Student: Which surface of the target does the binder cover?

Tutor: The target is an IrrE N-terminal-like domain-containing protein from Bacillota. The binder, an antibody Fv, covers a largely acidic patch of helices, loops and short strands. Its structures and changes in binding all come from computation, not measurement.

Student: The target sequence is: MNILGTDYSIFSSNVTKDKDLDGLGGYTDFDAKEIVINSEIDTVTRKNTIVRHEIIHAFLYESGLDVSSWGRNEEIVDWIALQFPKLMEVFNELKCI

The starting binder is: VH: DVQLQESGPSLVKPSQTLSLTCSVTGDSIGSNERSWIRKFPGNRLEYMGYVYDEYYHKYNPSLKSRISITRDTSKNQYYLDLNSVTTEDTATYYCANYGMEYWGQGTLVTVSA VL: DIVLTQSPATLSVTPGNSVSLSCRASQSVSRYFHWYQQKSHESPRLLIKAATILESGIPSRFSGSGSGTDFTLSINSVETEDFGMYFCQQDKKKSLTFGGGTKLEIK

The two are predicted to dock like this:
């Protein structure tokens, strides 16, 4: 998966195999270029939201917004992750994408 | 003006639960991860953990079996619970936001029989 | 765990002189590295974020350098208000640790 010119791997794991998942629905490793999703999330809707959340962090990092900007604000990232599917519907309806 | 203020008991007996509250003004606690840090006698700092929500929280592995960090967005407060304390848990406890730009003033908790 | 080792443990300096404080990480933390100051009876204060970025309101006599494993905080022309404890901190993969601190004191 290419994010702004960098290839990221995305895969699922669990807390037994990856202790970094303890307490997390997922995480992005910017050094390894990996997105890891906790396989123990029990709803598809929540899993998909967490996948979008982590992809957004990867985009912010690769664009240089992860350390000193609003890109560190989990509330803004979470809002985008939750709302993006609905935003896409409106953009498509108005043909501005 | 973001302000954080710790509150809770200054003295706790061994084997009890240490419970602290961080009250936040000038910022919504939902906007970032909310942290607890402690400073031991001798000036050593230890990061205890953070909470954002059900799917984004993390605890220091050395404390994992004893620690809980929770929040109440309606009161704009978050909480530390540390179970089964010993005298080695005597420290000044700070709350802070994730980036640690804002810190509370700290509260000294002494664990003593 | 990533261990941060600060040196020296204590640094004595006459006001007006410049100093450098060292912090070494046991493995690379990239630029996920930060410096804090703590004066007596105060809470810690963020000085430098991401190894080199000066936090708003911090005097320009403070600067940070380094990446990976070796980091330096520099103070040009130390002022009397600068005495206190200095801590390094890393937050790679949201697994935060602090260094043991350097005490900056008047010579």
């Amino acid at each position: 998966m290419n994010i702004l010119g960098t290839d990221y791997s995305i895969f699922s794991s669990n807390v037994t195999k990856d202790k970094d998942l303890d307490g997390l629905g997922g995480y992005t490793d910017f050094d390894a270029k990996e997105i890891v999703i906790n396989s123990e999330i029990d709803t598809v809707t929540r899993k998909n939201t967490i996948v979008r959340h982590e992809i957004i962090h990867a985009f912010l990092y690769e664009s240089g917004l992860d350390v000193s900007s609003w890109g560190r604000n989990e509330e803004i990232v979470d809002w985008i992750a939750l709302q993006f599917p609905k935003l896409m519907e409106v953009f498509n309806e108005l043909k501005c994408i | 003006d973001v302000q954080l203020q710790e509150s809770g008991p200054s003295l706790v007996k061994p084997s009890q639960t240490l419970s602290l509250t961080c009250s936040v003004t000038g910022d919504s606690i939902g906007s970032n991860e909310r942290s607890w840090i402690r400073k031991f006698p001798g000036n050593r700092l230890e990061y205890m953990g953070y909470v954002y929500d059900e799917y984004y929280h993390k605890y220091n592995p050395s404390l994992k079996s004893r620690i809980s960090i929770t929040r109440d967005t309606s009161k704009n407060q978050y909480y530390l619970d540390l179970n089964s304390v010993t005298t080695e848990d005597t420290a000044t406890y700070y709350c802070a936001n994730y980036g640690m730009e804002y810190w509370g003033q700290g509260t000294l908790v002494t664990v003593s029989a | 765990d990533i261990v941060l080792t600060q040196s020296p443990a204590t640094l004595s300096v006459t006001p007006g002189n410049s100093v450098s404080l060292s912090c070494r990480a046991s493995q690379s933390v990239s630029r996920y590295f930060h410096w804090y100051q703590q004066k007596s009876h105060e809470s810690p204060r963020l000085l430098i974020k991401a190894a080199t970025i000066l936090e708003s309101g911090i005097p320009s006599r403070f600067s940070g350098s380094g990446s990976g494993t070796d980091f330096t905080l520099s103070i040009n022309s130390v002022e009397t208000e600068d005495f206190g404890m200095y801590f390094c901190q890393q937050d790679k993969k949201k697994s935060l640790t602090f260094g043991g601190g350097t005490k900056l004191e008047i010579k």

How do we name the residues?

Tutor: Numbering runs sequentially along each chain, without an antibody scheme. Binder residues carry HC or LC, for heavy or light chain; unlabelled residues are the target's. Each mutant is compared with the reference, the best design so far.

Student: HC G99 grazes R72, and LC R31 forms a salt bridge with D66. Does HC G99Y with LC R31G improve, impair or maintain predicted binding?

Tutor: It likely maintains it, so the reference stays. The tyrosine packs against R72 while the D66 bridge disappears, and these effects may cancel.

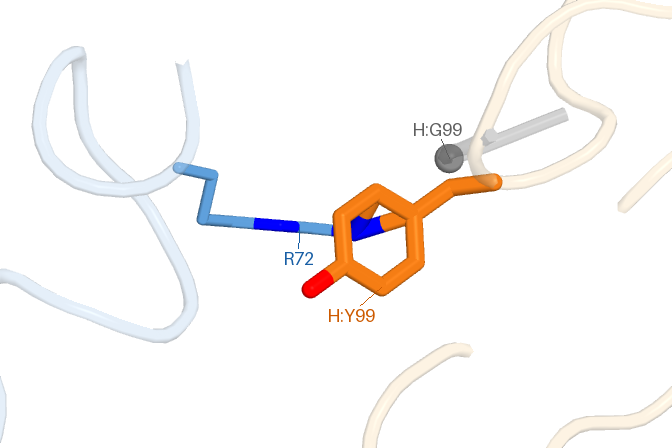
HC G99Y beside R72, with the old side chain gray, the new one orange and target residues blue. The close-ups each come from a single predicted structure, whose polar contacts are dashed; the discussion ignores those that don't recur across predictions.

Student: HC G30 brushes E75. HC Y55 packs against R46 and I50 and bonds backbone to backbone with G25, while HC Y56 rests on H53 and hydrogen-bonds to E54. Is HC G30D/Y55F/Y56E bad news for predicted binding?

Tutor: Yes, very bad, and no reliable pose emerges. The added carboxylates may be repelled by E75 and E54.

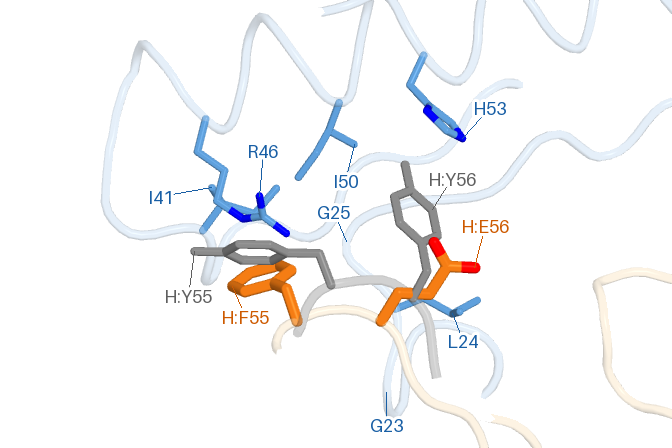
HC Y55F/Y56E with G25, R46, I50 and H53.

Student: HC S31 lies against E75, and HC Y50 hardly reaches L24. Is HC S31G/Y50E predicted to bind more strongly or more weakly?

Tutor: Far more weakly, with no trustworthy pose. Extra negative charge may suit this surface poorly, but neither mutation is isolated.

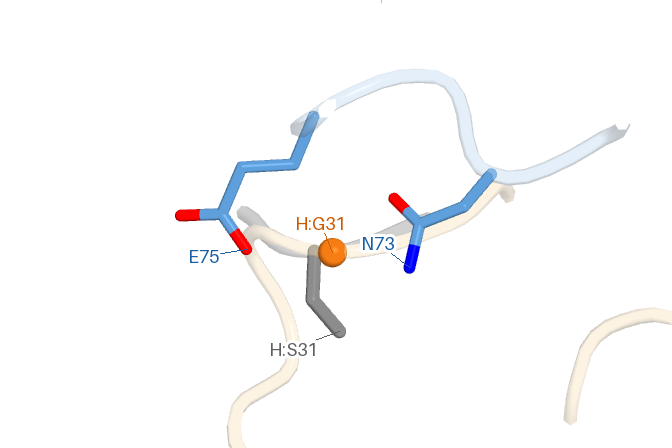
HC S31G with N73 and E75.

Student: HC Y50W/Y55I alters that faint L24 contact and the ring against R46 and I50. What is the net effect on modelled binding?

Tutor: A net loss. Tryptophan packs against L24, and isoleucine keeps G25 and R46 but misses I50. HC Y56 also leaves H53, so the shorter side chain may unsettle this part of CDR-H2.

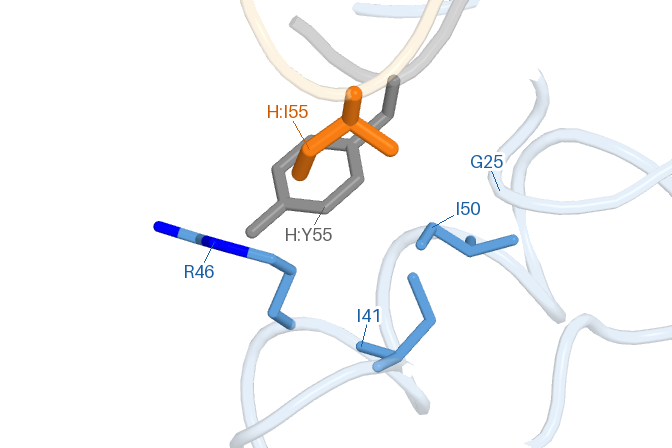
HC Y55I with G25, R46 and I50.

Student: HC N32 skims E74, HC G99 skims R72, and LC K93 pairs with D29. After HC N32H/G99Y with LC K93R, is the binder predicted to bind more or less avidly?

Tutor: More avidly, it seems, and this becomes the reference. Histidine hydrogen-bonds to the R72 backbone, and tyrosine packs against that residue. Arginine bridges D20 and D29 and lies against Y27. The wider grip probably helps, though the credit cannot be divided.

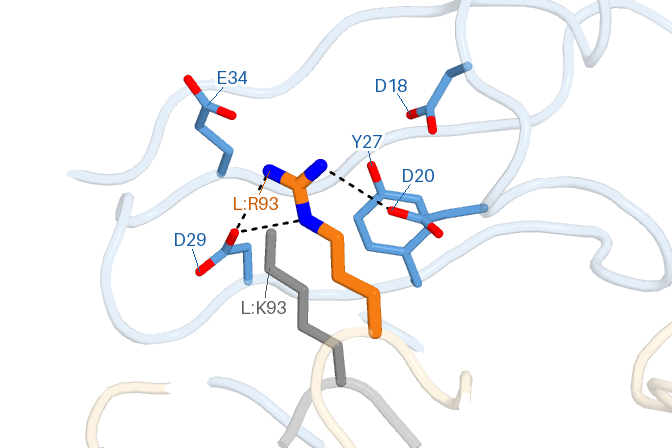
LC K93R with D20, Y27 and D29.

Student: HC S28 is at the fringe of E75, and HC Y52 packs against E74. Does HC S28H/Y52K sacrifice predicted binding strength?

Tutor: No, strength is about preserved, and the reference stands. Histidine finds no lasting contact, while lysine bridges E74 and D78. The cost of stripping water from those charges may offset their attraction.

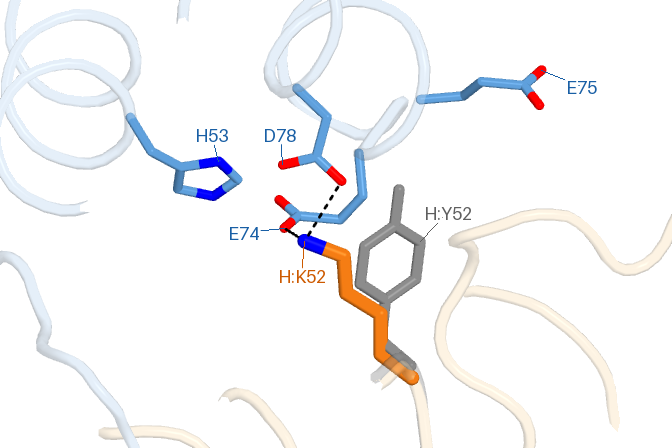
HC Y52K with E74 and D78.

Student: HC K58 bonds to the D20 and D22 backbones, LC Y32 packs against F30 and bonds to its backbone, and LC R93 bridges D20 and D29. What is your estimate for HC K58W with LC Y32F/R93N?

Tutor: It likely impairs binding severely, and no dependable pose results. Removing positive charges beside this aspartate-rich stretch is a plausible cause.

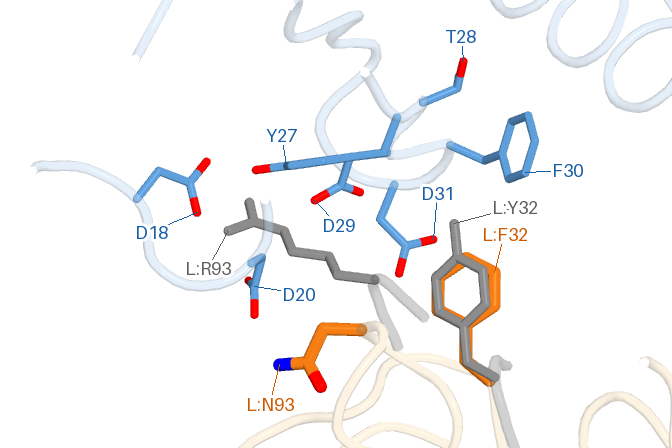
LC Y32F/R93N overlaid on the reference pose, with D20, D29 and F30.

Student: HC Y50 only grazes L24, and HC Y56 holds H53 and E54. Is HC Y50W/Y56N bad news?

Tutor: Yes, predicted binding falls. Tryptophan again packs against L24, but asparagine bonds to the G25 backbone in place of H53 and E54. It is probably too short to reach their helix.

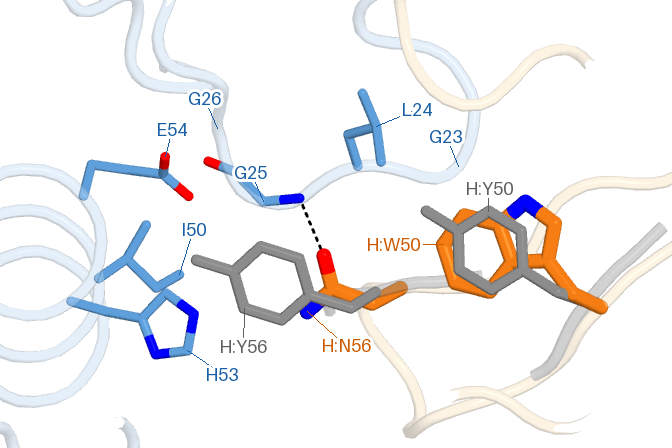
HC Y50W/Y56N with L24, G25, H53 and E54.

Student: HC E33 sits against the like-charged E74, which HC Y52 also touches. Stronger or weaker for HC E33R/Y52F?

Tutor: Neither; predicted binding is about equal, so the reference remains. Arginine forms a salt bridge with E74, and phenylalanine packs against E74 and D78. The contacts don't explain why relieving the repulsion brings no gain.

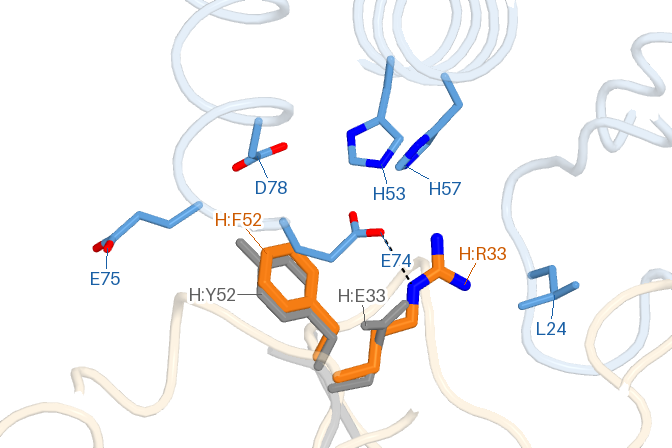
HC E33R/Y52F with E74 and D78.

Student: HC Y56 meets H53 and E54, while LC R93 meets D20, Y27 and D29. What is the net effect of HC Y56T with LC R93K?

Tutor: A predicted net loss. Lysine still bridges D20 and D29, but threonine merely brushes G23 and L24, and HC Y55 loses its bonds to G25 and R46. That points to the heavy-chain mutation.

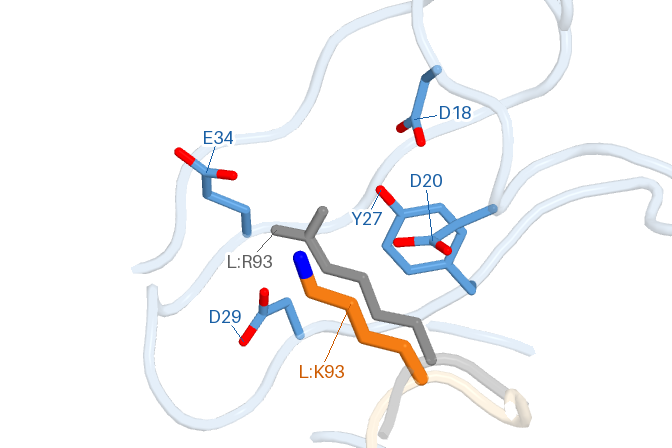
LC R93K with D20, Y27 and D29.

Student: HC S31 shares a backbone bond with E74, HC Y52 leans on E74, and HC Y55 engages G25, R46 and I50. Does HC S31Y/Y52R/Y55T bind more or less avidly?

Tutor: Much less avidly, by prediction. The new tyrosine hardly touches E75, and arginine trades E74 for a bridge to D78. Threonine keeps the hydrogen bonds and I50 but no longer packs against R46. Lost packing may outweigh the new charge pairing.

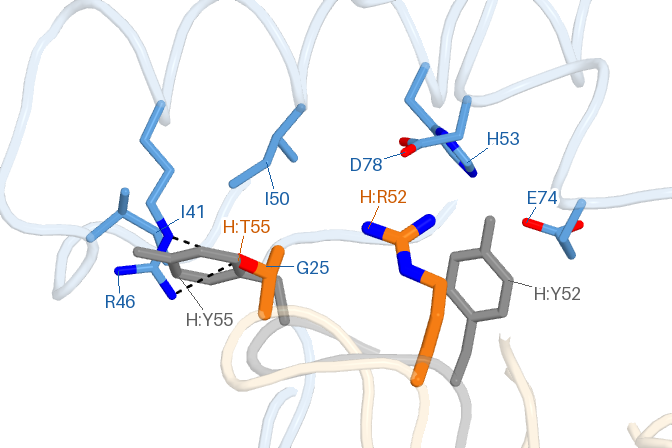
HC Y52R/Y55T with R46, I50, E74 and D78.

Student: HC Y56 holds H53 and E54, HC Y99 lies against R72, and LC S30 hydrogen-bonds to D31. Does HC Y56M/Y99F with LC S30I sacrifice strength?

Tutor: Yes, a great deal of predicted strength. Methionine touches H53 and E74, phenylalanine keeps R72, and isoleucine packs against F30 and D31. The hydrogen bonds to E54 and D31 vanish, suggesting that nonpolar contact is a poor substitute beside these carboxylates.

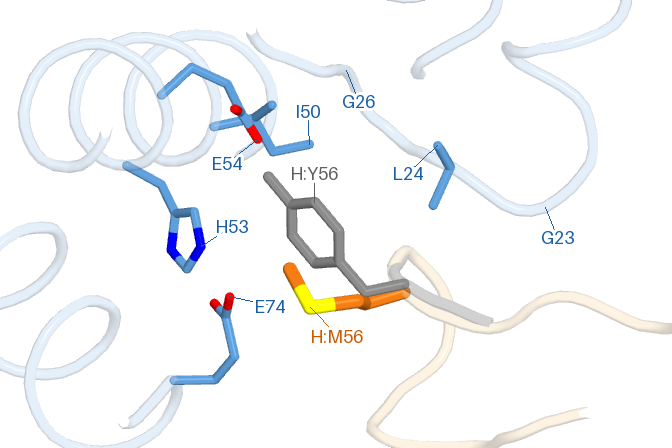
HC Y56M with H53, E54 and E74.

Student: Besides HC Y56 at H53 and E54, there is LC K49, which touches V67 and bonds to its backbone, near R72. Does HC Y56Q with LC K49R improve, impair or maintain predicted binding?

Tutor: It likely impairs it. Arginine reproduces the lysine's contacts. Glutamine hydrogen-bonds to H53 and E74 but lacks the ring packing and the E54 bond, which probably explains the loss.

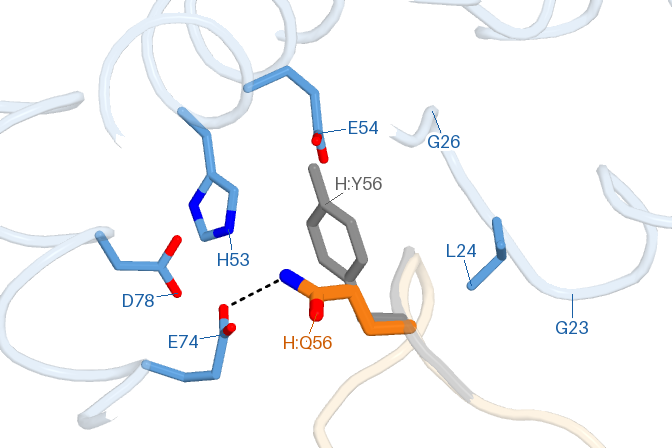
HC Y56Q with H53, E54 and E74.

Student: HC G30 just brushes E75, and LC Y32 packs against F30 and bonds to its backbone. Is HC G30T with LC Y32L bad news?

Tutor: No, it's good news for predicted binding, and this becomes the reference. Threonine hydrogen-bonds to E75, and HC S31 gains a backbone bond there too. Leucine keeps the F30 packing without the hydrogen bond. A firmer hold on E75 may help, though either mutation could contribute.

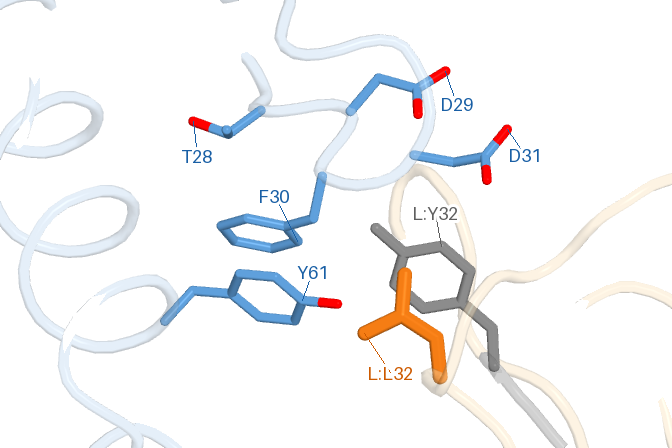
LC Y32L with F30 and Y61.

Student: LC K92 bridges D31, while LC R93 bridges D20 and D29 and lies against Y27. Stronger or weaker for LC K92R/R93K?

Tutor: Stronger, by prediction, so it becomes the reference. LC R92 bridges D29 and D31, while LC K93 keeps the D20 bridge and packs against Y27 and D29. Arginine's broad charged group seems well placed to span neighbouring aspartates.

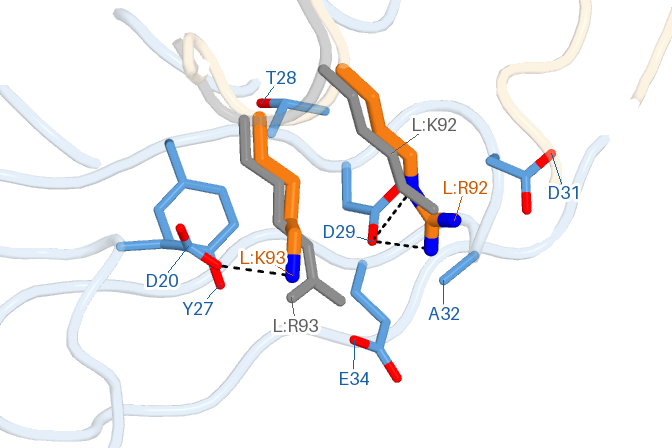
LC K92R/R93K with D20, Y27, D29 and D31.

Student: HC Y55 contacts G25, R46 and I50, and LC K93 contacts D20, Y27 and D29. What is the net effect of HC Y55T with LC K93I?

Tutor: A large predicted loss, without a credible pose. Giving up the ring, the charge or both could be responsible.

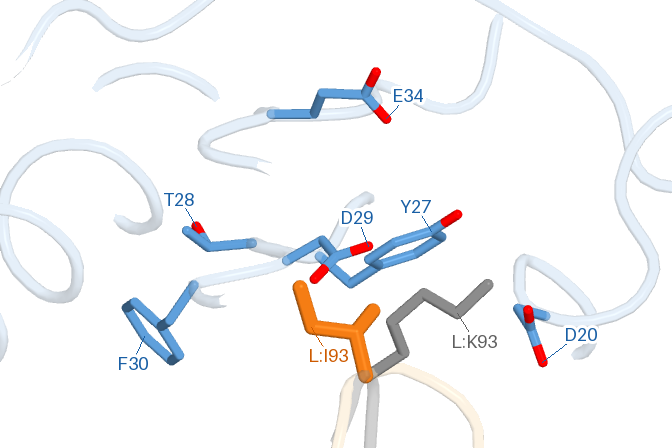
LC K93I overlaid on the reference pose, with D20, Y27 and D29.

Student: HC H57 touches G23 and shares a backbone bond with it, and LC K93 bridges D20. After HC H57S with LC K93F, is binding more or less avid?

Tutor: Much less avid, the prediction suggests. Serine keeps the backbone bond but loses the packing. Phenylalanine touches D20, Y27 and D29 without forming a salt bridge, so the missing charge probably matters, though serine may share the blame.

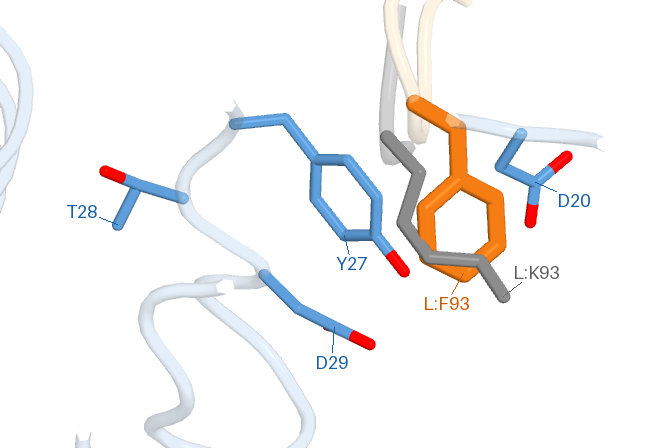
LC K93F with D20, Y27 and D29.

Student: Which design comes out best overall?

Tutor: The one carrying HC G30T/N32H/G99Y and LC Y32L/K92R, with LC 93 back to lysine. It is predicted to bind far better than the starting design.

Its sequence is: VH: DVQLQESGPSLVKPSQTLSLTCSVTGDSITSHERSWIRKFPGNRLEYMGYVYDEYYHKYNPSLKSRISITRDTSKNQYYLDLNSVTTEDTATYYCANYYMEYWGQGTLVTVSA VL: DIVLTQSPATLSVTPGNSVSLSCRASQSVSRLFHWYQQKSHESPRLLIKAATILESGIPSRFSGSGSGTDFTLSINSVETEDFGMYFCQQDRKKSLTFGGGTKLEIK

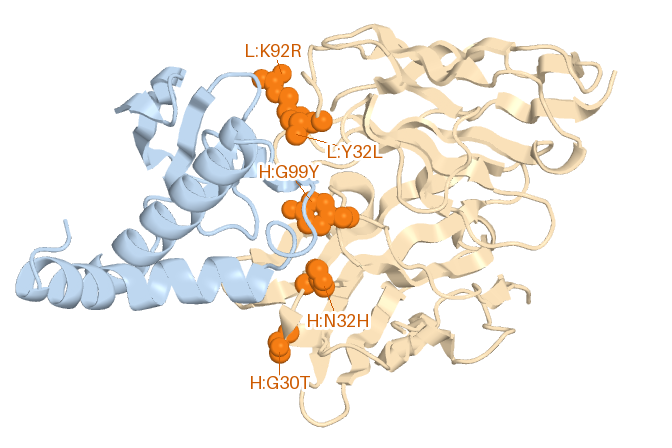
The final complex, with the target pale blue, the binder pale orange and side chains that differ from the start as orange spheres.

Student: What does this target want from a binder?

Tutor: The predictions favor tyrosine at HC 55, against R46 and I50, and at HC 56, against H53 and E54. Every mutant replacing either fares worse, although always with other mutations present. They also favor positive side chains facing D20, D29 and D31: arginine at LC 92, lysine or arginine at LC 93, and probably lysine at HC 58.

Along R72 to E75, the favored combination is hydrogen-bonding threonine at HC 30 and histidine at HC 32, with tyrosine at HC 99 for packing. Leucine at LC 32 suffices against F30.

They argue against shrinking the HC 55 and 56 rings, neutralizing LC 93 and, more tentatively, adding carboxylates near the acidic surface. Nor does every salt bridge pay: new ones to E74 and D78 come with no predicted gain.